The binder in this notebook is a nanobody, and the surface it covers belongs to the 50S ribosomal protein L17, a component of the large subunit of the bacterial ribosome. The covered patch is mostly helical, with a short acidic loop at one edge. Acidic side chains dominate it, glutamines and a few basic residues lie between them, and there is little exposed grease. Such a surface offers a binder many charged and polar partners but few places to bury a large hydrophobic group.

Everything here, structures and outcomes alike, was computed rather than measured, so real binding could differ from what the models predict.

Target sequence, L17: MAKLGRTKDQREALVKNQCRDLLLKEKIKTTLAKAKKTQKFCEKIVTKAKDDDQSTRRELRRHFKQETVEKAIELGQRYRDREGGYTRVLKMGPRRSDGAEIAVIELV

Starting nanobody sequence: QVQLQESGGGLVQPGGSLRLSCAASGTIFKIYVLGWYRQAPGKERELVASISSKDITDYAESVEGRFTISRDNVKNTLYLQMNSLKPEDTAMYYCRDFNTNSWGQGTQVTVSS

This is the structural model for those sequences.
Amino acid sequence: MAKLGRTKDQREALVKNQCRDLLLKEKIKTTLAKAKKTQKFCEKIVTKAKDDDQSTRRELRRHFKQETVEKAIELGQRYRDREGGYTRVLKMGPRRSDGAEIAVIELV
Amino acid sequence: QVQLQESGGGLVQPGGSLRLSCAASGTIFKIYVLGWYRQAPGKERELVASISSKDITDYAESVEGRFTISRDNVKNTLYLQMNSLKPEDTAMYYCRDFNTNSWGQGTQVTVSS
């Protein structure tokens, strides 16, 4: 039976949850397709977090709890002199069980 | 490397106050984002207060209005002033430097009559 059929809301929640994990753990393993989507979203978050003020914090709290927001703020400061490219995706090859392409996404 | 050491914990009656200190040492010149966490027995560690390099603070709802985070950049020390303490504040308290992901060893706070 196919495992497809997630709604748009379910897919956005998955990307958000993987982004939280990437920000907090700085490295996660997932499928290549999910890694690319997560990378795109997370890099927008880090760019936004470069401006530490209450407006930015309110926007970030729409997606994340306090701990993740504070980590994002730290990452924005860490990468303040870089314009994008805060993460890299490393292809790990297909998973033996089902052949899905696996990737690691990590902070630079 | 940043090394963190907490102090100031102890036994206090409900309604009392304590001031925790976290001394930072090492080769890291700047400390960007700092926080106080606590862990009660059987529970996960939770962030209770944070302060950024721009002195923007934030607090968990359970401690807002009772706890105050501050820092002294000359002494490289983070503080947590805890007022109106309740039994549910009983926990091991840790400081964290988000930049290096460094943690202290913790200081015990026990609030009981």

Residues are numbered sequentially along each chain, not by an antibody scheme.

In the starting design, CDR1 placed Y32 against target Q77 and V33 against target E74. In CDR2, S50 hydrogen-bonded to Q66 and E70, S52 to D52, and S53 to Q77, while I56 rested on D52, D53 and R57. D58 paired its charge with R61 but also sat near E70, a like charge. CDR3 supplied R96, in a salt bridge with E67; F98, lying across E70, K71 and E74; and N99, hydrogen-bonded to E74. From the framework, Y37 and L47 reached E67, and L47 also touched Q66.

## Candidate 1: S53A

The edit fell in CDR2, where the S53 side chain hydrogen-bonded to target Q77. Alanine is slightly smaller and has no hydroxyl.

The candidate ranked about level with the starting design, so S53 was kept. A53 made no lasting contact with the target. The hydrogen bond to Q77 had probably contributed little to predicted binding, perhaps because a polar pair at an interface gives up water to form.

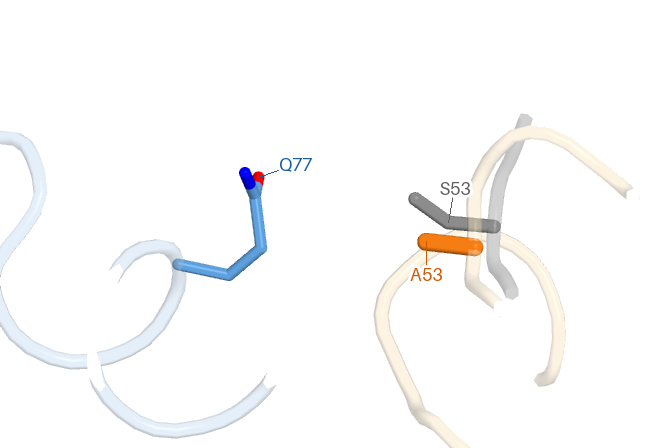
S53A, with the old side chain in gray, the new one in orange and target residue Q77 in blue. Each close-up shows one of several predicted models, with close polar atoms joined by dashes; the discussion ignores those that don't recur across predictions.

## Candidate 2: V33W, S50R

Two edits enlarged neighboring parts of the binding surface. V33, in CDR1, packed against target E74. S50, in CDR2, hydrogen-bonded to Q66 and E70 and packed against E70.

Predicted binding was far weaker, and neither edit was carried forward. The model no longer gave a docked arrangement that could be trusted, so no new contacts can be read. Arginine might have been expected to suit an acidic patch, but both new side chains are much larger than the old ones, and crowding is the likelier reason. The pair does not show which edit did more harm.

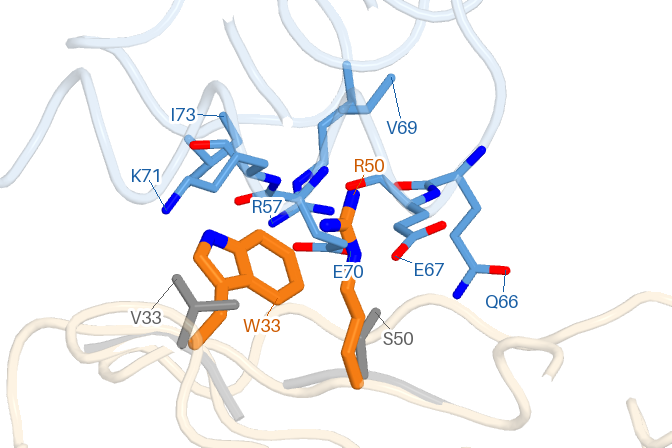
V33W and S50R laid onto the earlier design's pose, with target residues R57, Q66, E67, V69, E70, K71 and I73.

## Candidate 3: S53N, F98Y

S53 still hydrogen-bonded to target Q77 in the best design so far. F98, in CDR3, lay against E70, K71 and E74, and its backbone hydrogen-bonded to K71. The edits gave position 53 a longer polar side chain and added a hydroxyl to the ring at 98.

This was a far poorer predicted binder, and the starting design remained the best. No reliable placement was found for either new residue. Tyrosine's extra hydroxyl may have been unwelcome where the phenylalanine ring had lain, but N53 changed at the same time, so the cause stays open.

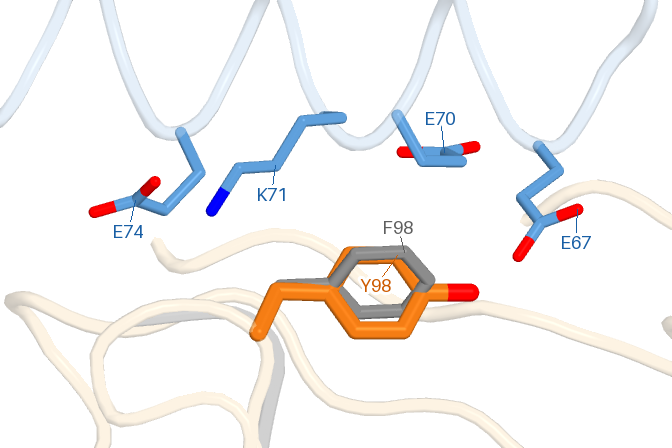
F98Y laid onto the earlier design's pose, with target residues E67, E70, K71 and E74.

## Candidate 4: Y32Q, F98W, N99Y

Three edits spanned CDR1 and CDR3. Y32 packed against target Q77, F98 covered E70, K71 and E74, and N99 both hydrogen-bonded to E74 and packed on it. The edits removed one aromatic ring, enlarged another and put a third in place of a small amide.

The candidate ranked far below the best design so far, and all three edits were dropped. Its binding pose was too uncertain to assign contacts. The added bulk at 98 and 99 is a plausible cause, though the loss of the Y32 ring could have contributed.

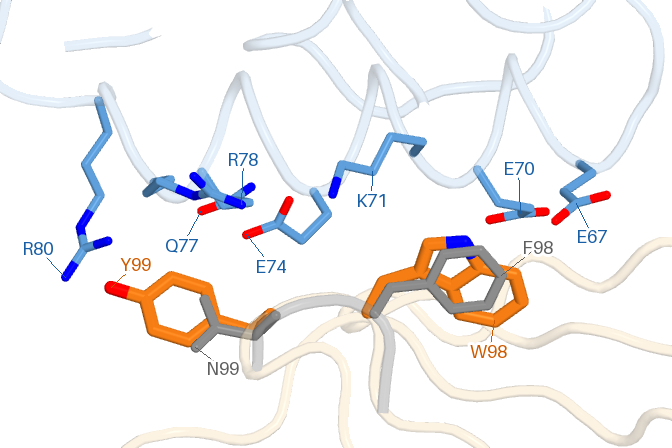
F98W and N99Y, with target residues E67, E70, K71, E74, Q77, R78 and R80.

## Candidate 5: V33Y, K54N, D58L

V33 packed on target E74. K54, in CDR2, only grazed D52. D58, also in CDR2, formed the salt bridge with R61, touched Q66 and sat uncomfortably near E70. The edits brought in a large aromatic at 33, a neutral amide at 54 and a hydrophobic side chain at 58.

Again predicted binding was far weaker, and the starting design was kept. The model offered no dependable pose. Tyrosine is much larger than valine, so crowding at 33 may be part of the answer, but three simultaneous edits leave the blame unassigned.

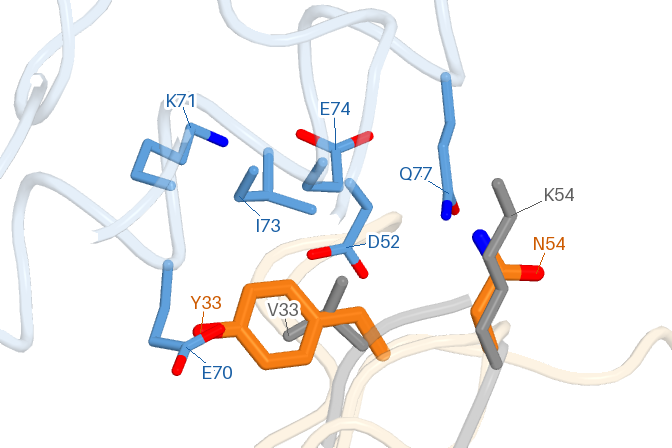
V33Y and K54N laid onto the earlier design's pose, with target residues D52, E70, K71, I73, E74 and Q77.

## Candidate 6: Y32L, Y59F

The first edit replaced the CDR1 tyrosine that packed on target Q77. The second removed only the hydroxyl from Y59, a CDR2 residue at the margin that came just within reach of Q66.

This was a better predicted binder than the starting design, and both edits were carried forward. The contacts do not explain why: L32 held no lasting contact with the target, and F59 touched Q66 as lightly as Y59 had. The gain belongs to the pair, since neither edit had been tried alone.

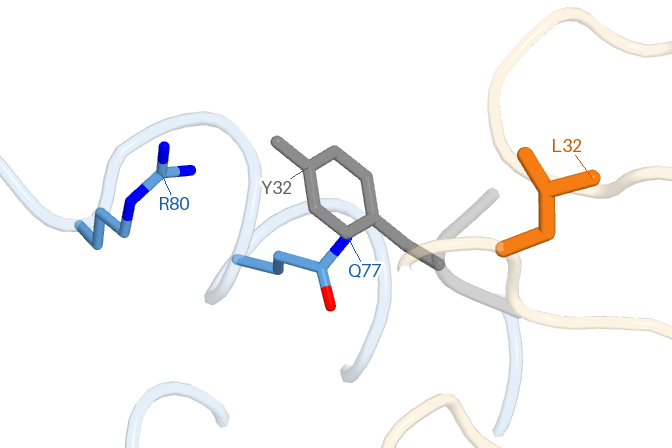
Y32L, with target residues Q77 and R80.

## Candidate 7: R96G

R96, in CDR3, held a salt bridge with target E67. Glycine removed the entire side chain, and with it the positive charge.

The result was a far poorer predicted binder, and R96 stayed. No trustworthy docked arrangement remained. As this was a single edit, the drop can be assigned to it, and the likely reason is the lost charge pairing with E67 on a strongly acidic surface.

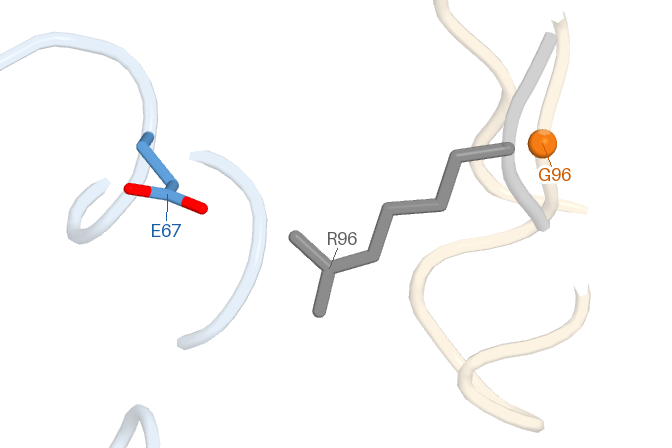
R96G laid onto the earlier design's pose, with target residue E67.

## Candidate 8: S50L

S50 came up again, this time alone. Its small side chain hydrogen-bonded to target Q66 and E70 and packed on E70. Leucine is larger and cannot hydrogen-bond through its side chain.

Predicted binding fell by a large margin, and S50 was retained. The pose could not be relied on. Leucine's bulk probably did not fit here, and its lack of polarity would also count against it beside Q66 and E70.

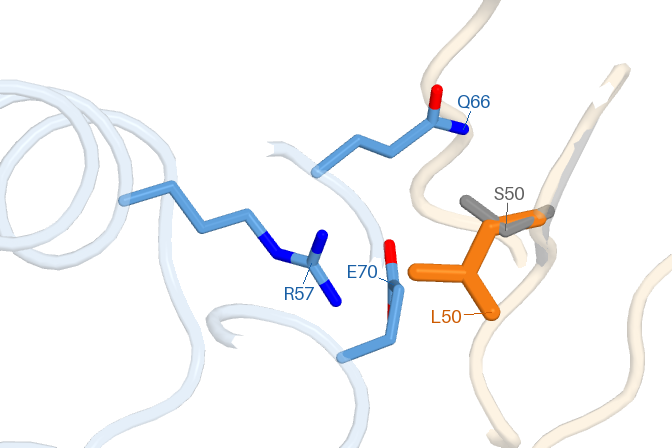
S50L laid onto the earlier design's pose, with target residues R57, Q66 and E70.

## Candidate 9: L32Y

This edit returned tyrosine to CDR1 while keeping F59. L32, the residue it replaced, had no lasting contact with the target.

The candidate was a better predicted binder and became the best design so far. Y32 now hydrogen-bonded to target D52 and packed on D52, I73 and Q77, while its backbone hydrogen-bonded to E74. V33 gained contact with I73 and a backbone hydrogen bond to E74, and the backbone of N99 reached R78. Hydrogen bonds from I31 and S53 to Q77 were lost. Tyrosine's ring and hydroxyl offer both packing and polar contact, which likely explains the gain. The design now differed from the start only by Y59F.

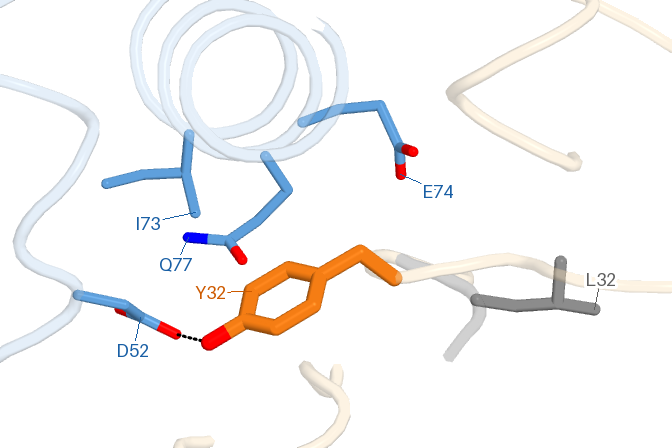
L32Y, with target residues D52, I73, E74 and Q77.

## Candidate 10: K30R

K30, in CDR1, made no lasting contact with the target. Arginine kept the positive charge but changed the shape of the side chain.

Even so, this candidate was a far poorer predicted binder, and K30 was kept. R30 did not settle against the target either. The contacts give no reason for so large a drop from such a conservative edit.

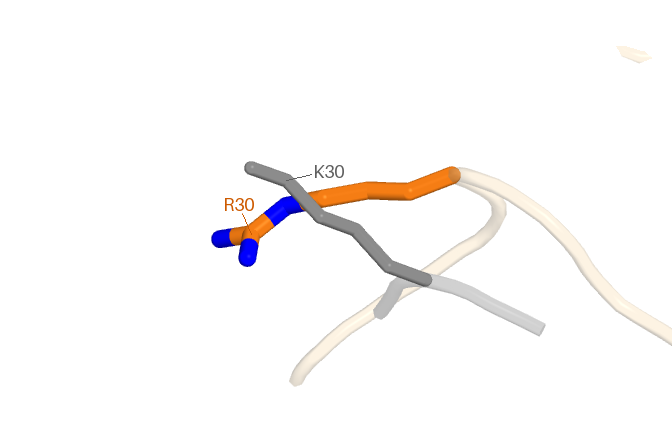
K30R, with no target residue close enough to be drawn.

## Candidate 11: Y32V, F98W

Y32 now had its fuller set of contacts with target D52, I73, E74 and Q77, and F98 still covered E70, K71 and E74. One edit cut the tyrosine down to a small aliphatic side chain, and the other enlarged the CDR3 ring.

The ranking dropped far below the best design so far, and neither edit was kept. No firm pose was recovered. Valine cannot replace tyrosine's ring or its hydroxyl, a likely part of the loss, but the tryptophan may have done as much damage.

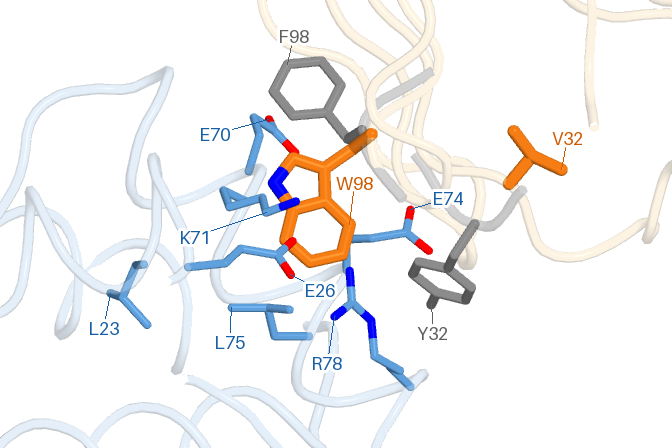
F98W and Y32V laid onto the earlier design's pose, with target residues L23, E26, E70, K71, E74, L75 and R78.

## Candidate 12: K30R, D55G

K30R returned, now with a CDR2 edit, D55G. Neither K30 nor D55 had a lasting contact with the target. Glycine removed a negative charge and a side chain.

Together they made a better predicted binder, and both were carried forward. R30 came only marginally close to target E74, and G55 touched nothing. S50 lost its hydrogen bond to Q66, and D97 of the binder now lay near E74, a like charge. Those changes do not account for the gain. Removing an acidic residue from a binder that faces an acidic surface may have helped, but the benefit was seen only for the pair.

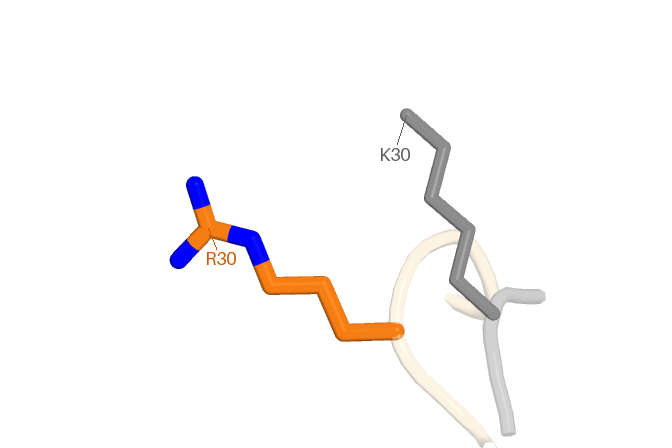
K30R, with no target residue close enough to be drawn.

## Candidate 13: Y32H, F59T, N99D

Y32 bridged target D52, I73, E74 and Q77. F59 skimmed Q66. N99 packed on E74 and hydrogen-bonded to R78 through both side chain and backbone. The edits brought in a smaller ring at 32, a small polar residue at 59 and an acid at 99.

Predicted binding was far weaker, so the best design so far stood unchanged. The placement was too uncertain to interpret. An acid at 99 would lie close to E74, and repulsion there is one possible reason, but the three edits cannot be separated.

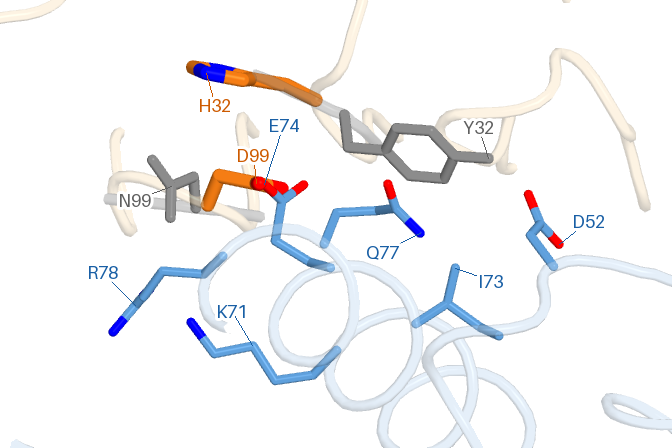
Y32H and N99D laid onto the earlier design's pose, with target residues D52, K71, I73, E74, Q77 and R78.

## Candidate 14: F98D

This single edit replaced the CDR3 phenylalanine, which lay over target E70, K71 and E74, with a short, negatively charged side chain.

It was a far poorer predicted binder, and F98 was retained. The model lost its confident pose. Aspartate gives up the ring's packing and puts a negative charge near E70 and E74, and K71 alone evidently did not compensate.

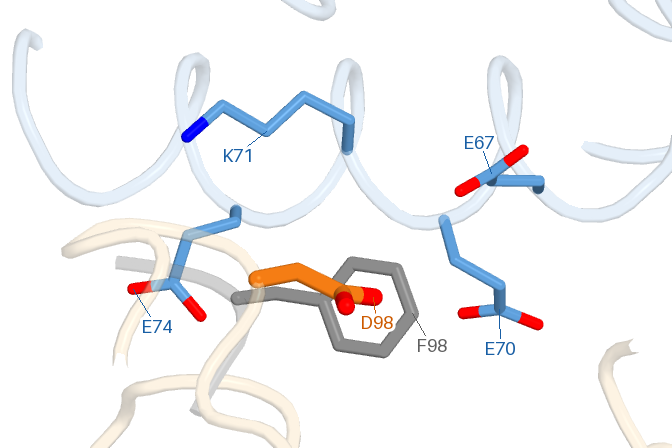
F98D laid onto the earlier design's pose, with target residues E67, E70, K71 and E74.

## Candidate 15: Y32H, V33N, N99L

Y32 had the same contacts as before. V33 packed on target E70 and E74, with a backbone hydrogen bond to E74, and N99 joined E74 and R78. The edits put histidine at 32, a polar amide at 33 and a hydrophobic side chain at 99.

The candidate ranked far lower and none of its edits survived. Its contacts could not be assigned. Leucine cannot make the side-chain hydrogen bond that N99 made to R78, which may have mattered, but the other two edits confound the reading.

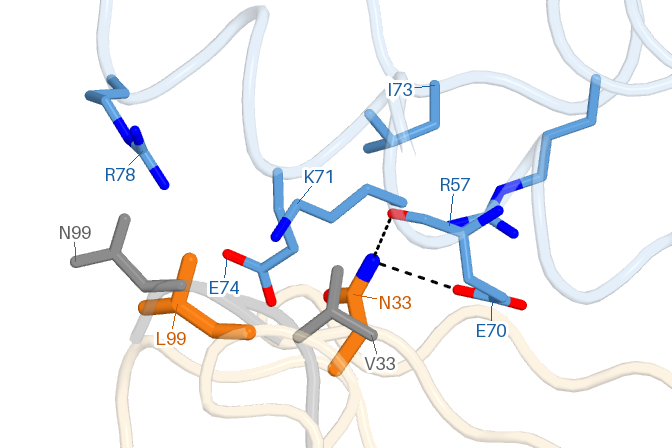
V33N and N99L, with target residues R57, E70, K71, I73, E74 and R78.

## Candidate 16: T57Y, D58F, F59L

Three consecutive CDR2 residues changed. T57 just reached target Q54. D58 held its salt bridge with R61 and touched Q66, with E70 nearby. F59 brushed Q66.

This was a better predicted binder, and all three edits were carried forward. The backbone of Y57 hydrogen-bonded to Q54, F58 packed on Q66, and L59 had no lasting contact. I56 gained packing on D53 and Q54, and the backbone of N99 reached K71. Some contacts from L47, K54 and N101 were lost. Replacing D58 gave up the salt bridge but also removed a negative charge from beside E70, which may have favored the set. The edits were not tested apart.

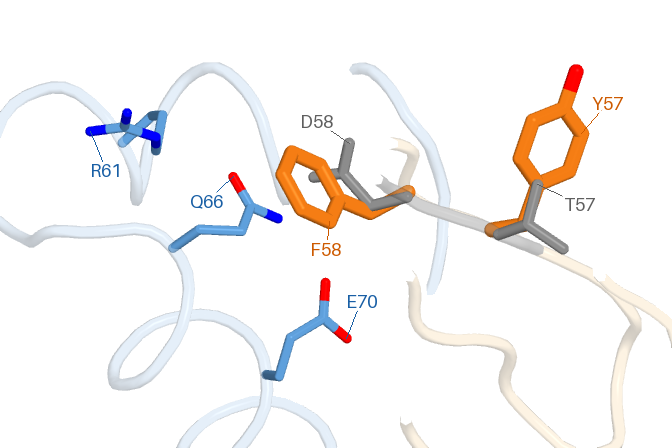
D58F and T57Y, with target residues R61, Q66 and E70.

## Candidate 17: I31L, F98M

I31, in CDR1, came only fleetingly near target E74, while F98 kept its place over E70, K71 and E74. Leucine is a close relative of isoleucine, and methionine is a flexible, non-aromatic replacement for phenylalanine.

Predicted binding was weaker, though the drop was smaller than in many earlier candidates, and neither edit was kept. M98 made the same listed contacts as F98, including the backbone hydrogen bond to K71, while L31 had no lasting contact. The contact pattern therefore does not explain the loss. The missing aromatic ring is a possible reason.

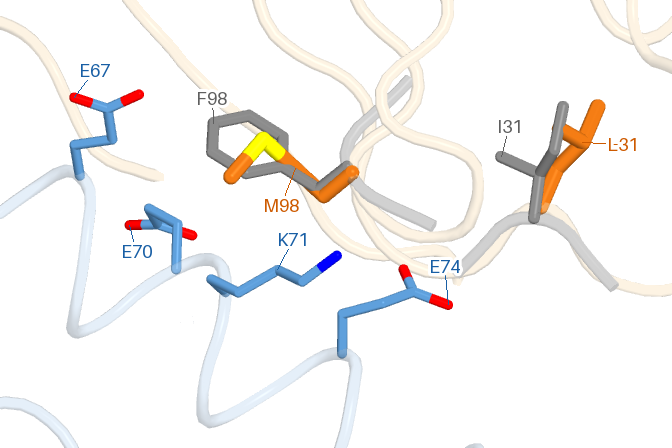
F98M and I31L, with target residues E67, E70, K71 and E74.

## Candidate 18: V33L

V33 packed on target I73 and E74 and hydrogen-bonded to E74 through its backbone. Leucine is also hydrophobic, but one carbon longer.

This was a poorer predicted binder, and V33 stayed. L33 kept the backbone hydrogen bond but packed on E70 and E74 instead of I73. Nearby, Y32 lost its backbone hydrogen bond to E74, S52 its hydrogen bond to D52, and S50 its packing on E70. The slightly larger side chain probably disturbed a close fit.

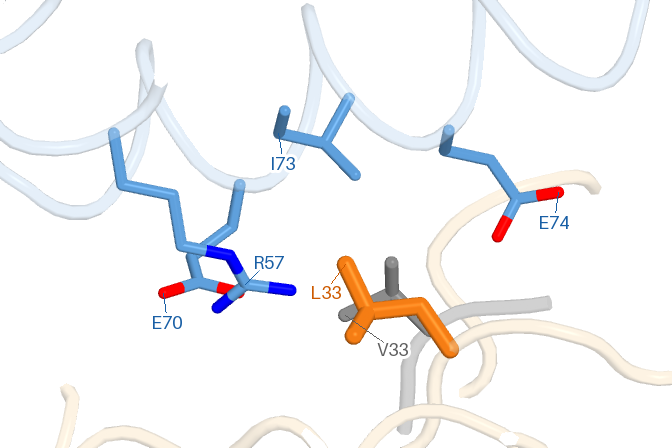
V33L, with target residues R57, E70, I73 and E74.

## The design that ranked highest

Candidate 16 was the best overall, and its predicted binding was far stronger than the starting design's. It differs from the start by K30R, D55G, T57Y, D58F and Y59L.

Final nanobody sequence: QVQLQESGGGLVQPGGSLRLSCAASGTIFRIYVLGWYRQAPGKERELVASISSKGIYFLAESVEGRFTISRDNVKNTLYLQMNSLKPEDTAMYYCRDFNTNSWGQGTQVTVSS

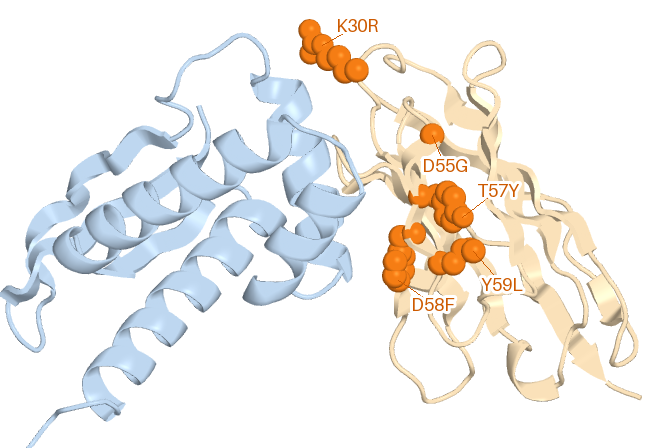
The whole final complex, with the target in pale blue, the binder in pale orange and the side chains that differ from the start shown as orange spheres.

## What this target wants from a binder

The predictions favor a positive charge facing E67 of the target. R96 supplied it, and removing that side chain alone was very costly. They also favor phenylalanine at 98, over E70, K71 and E74. Aspartate alone failed badly there, and tyrosine, tryptophan and methionine appeared only in candidates that ranked lower, always with other edits.

Positions 33 and 50 appear to want small side chains. Valine suited 33, where leucine alone was worse; serine suited 50, where leucine alone was far worse. Larger or more polar replacements at 33, and arginine at 50, also lost, though in combinations.

Tyrosine at 32 is favored for its contacts with D52, I73, E74 and Q77, and restoring it in place of leucine helped. Asparagine at 99 is best kept, with less certainty, because its replacements were never tried alone. The hydroxyl at 53 seems dispensable, since alanine there changed little.

At the CDR2 edge, tyrosine, phenylalanine and leucine at 57 to 59 worked as a set, so the salt bridge from D58 to R61 was not essential in that setting. Arginine at 30 is favored only together with glycine at 55; alone, it hurt.

The main things to avoid are bulk at 33 and 50 and new negative charge facing E70 and E74. D97 of the final design still sits near E74, and no edit tested that position.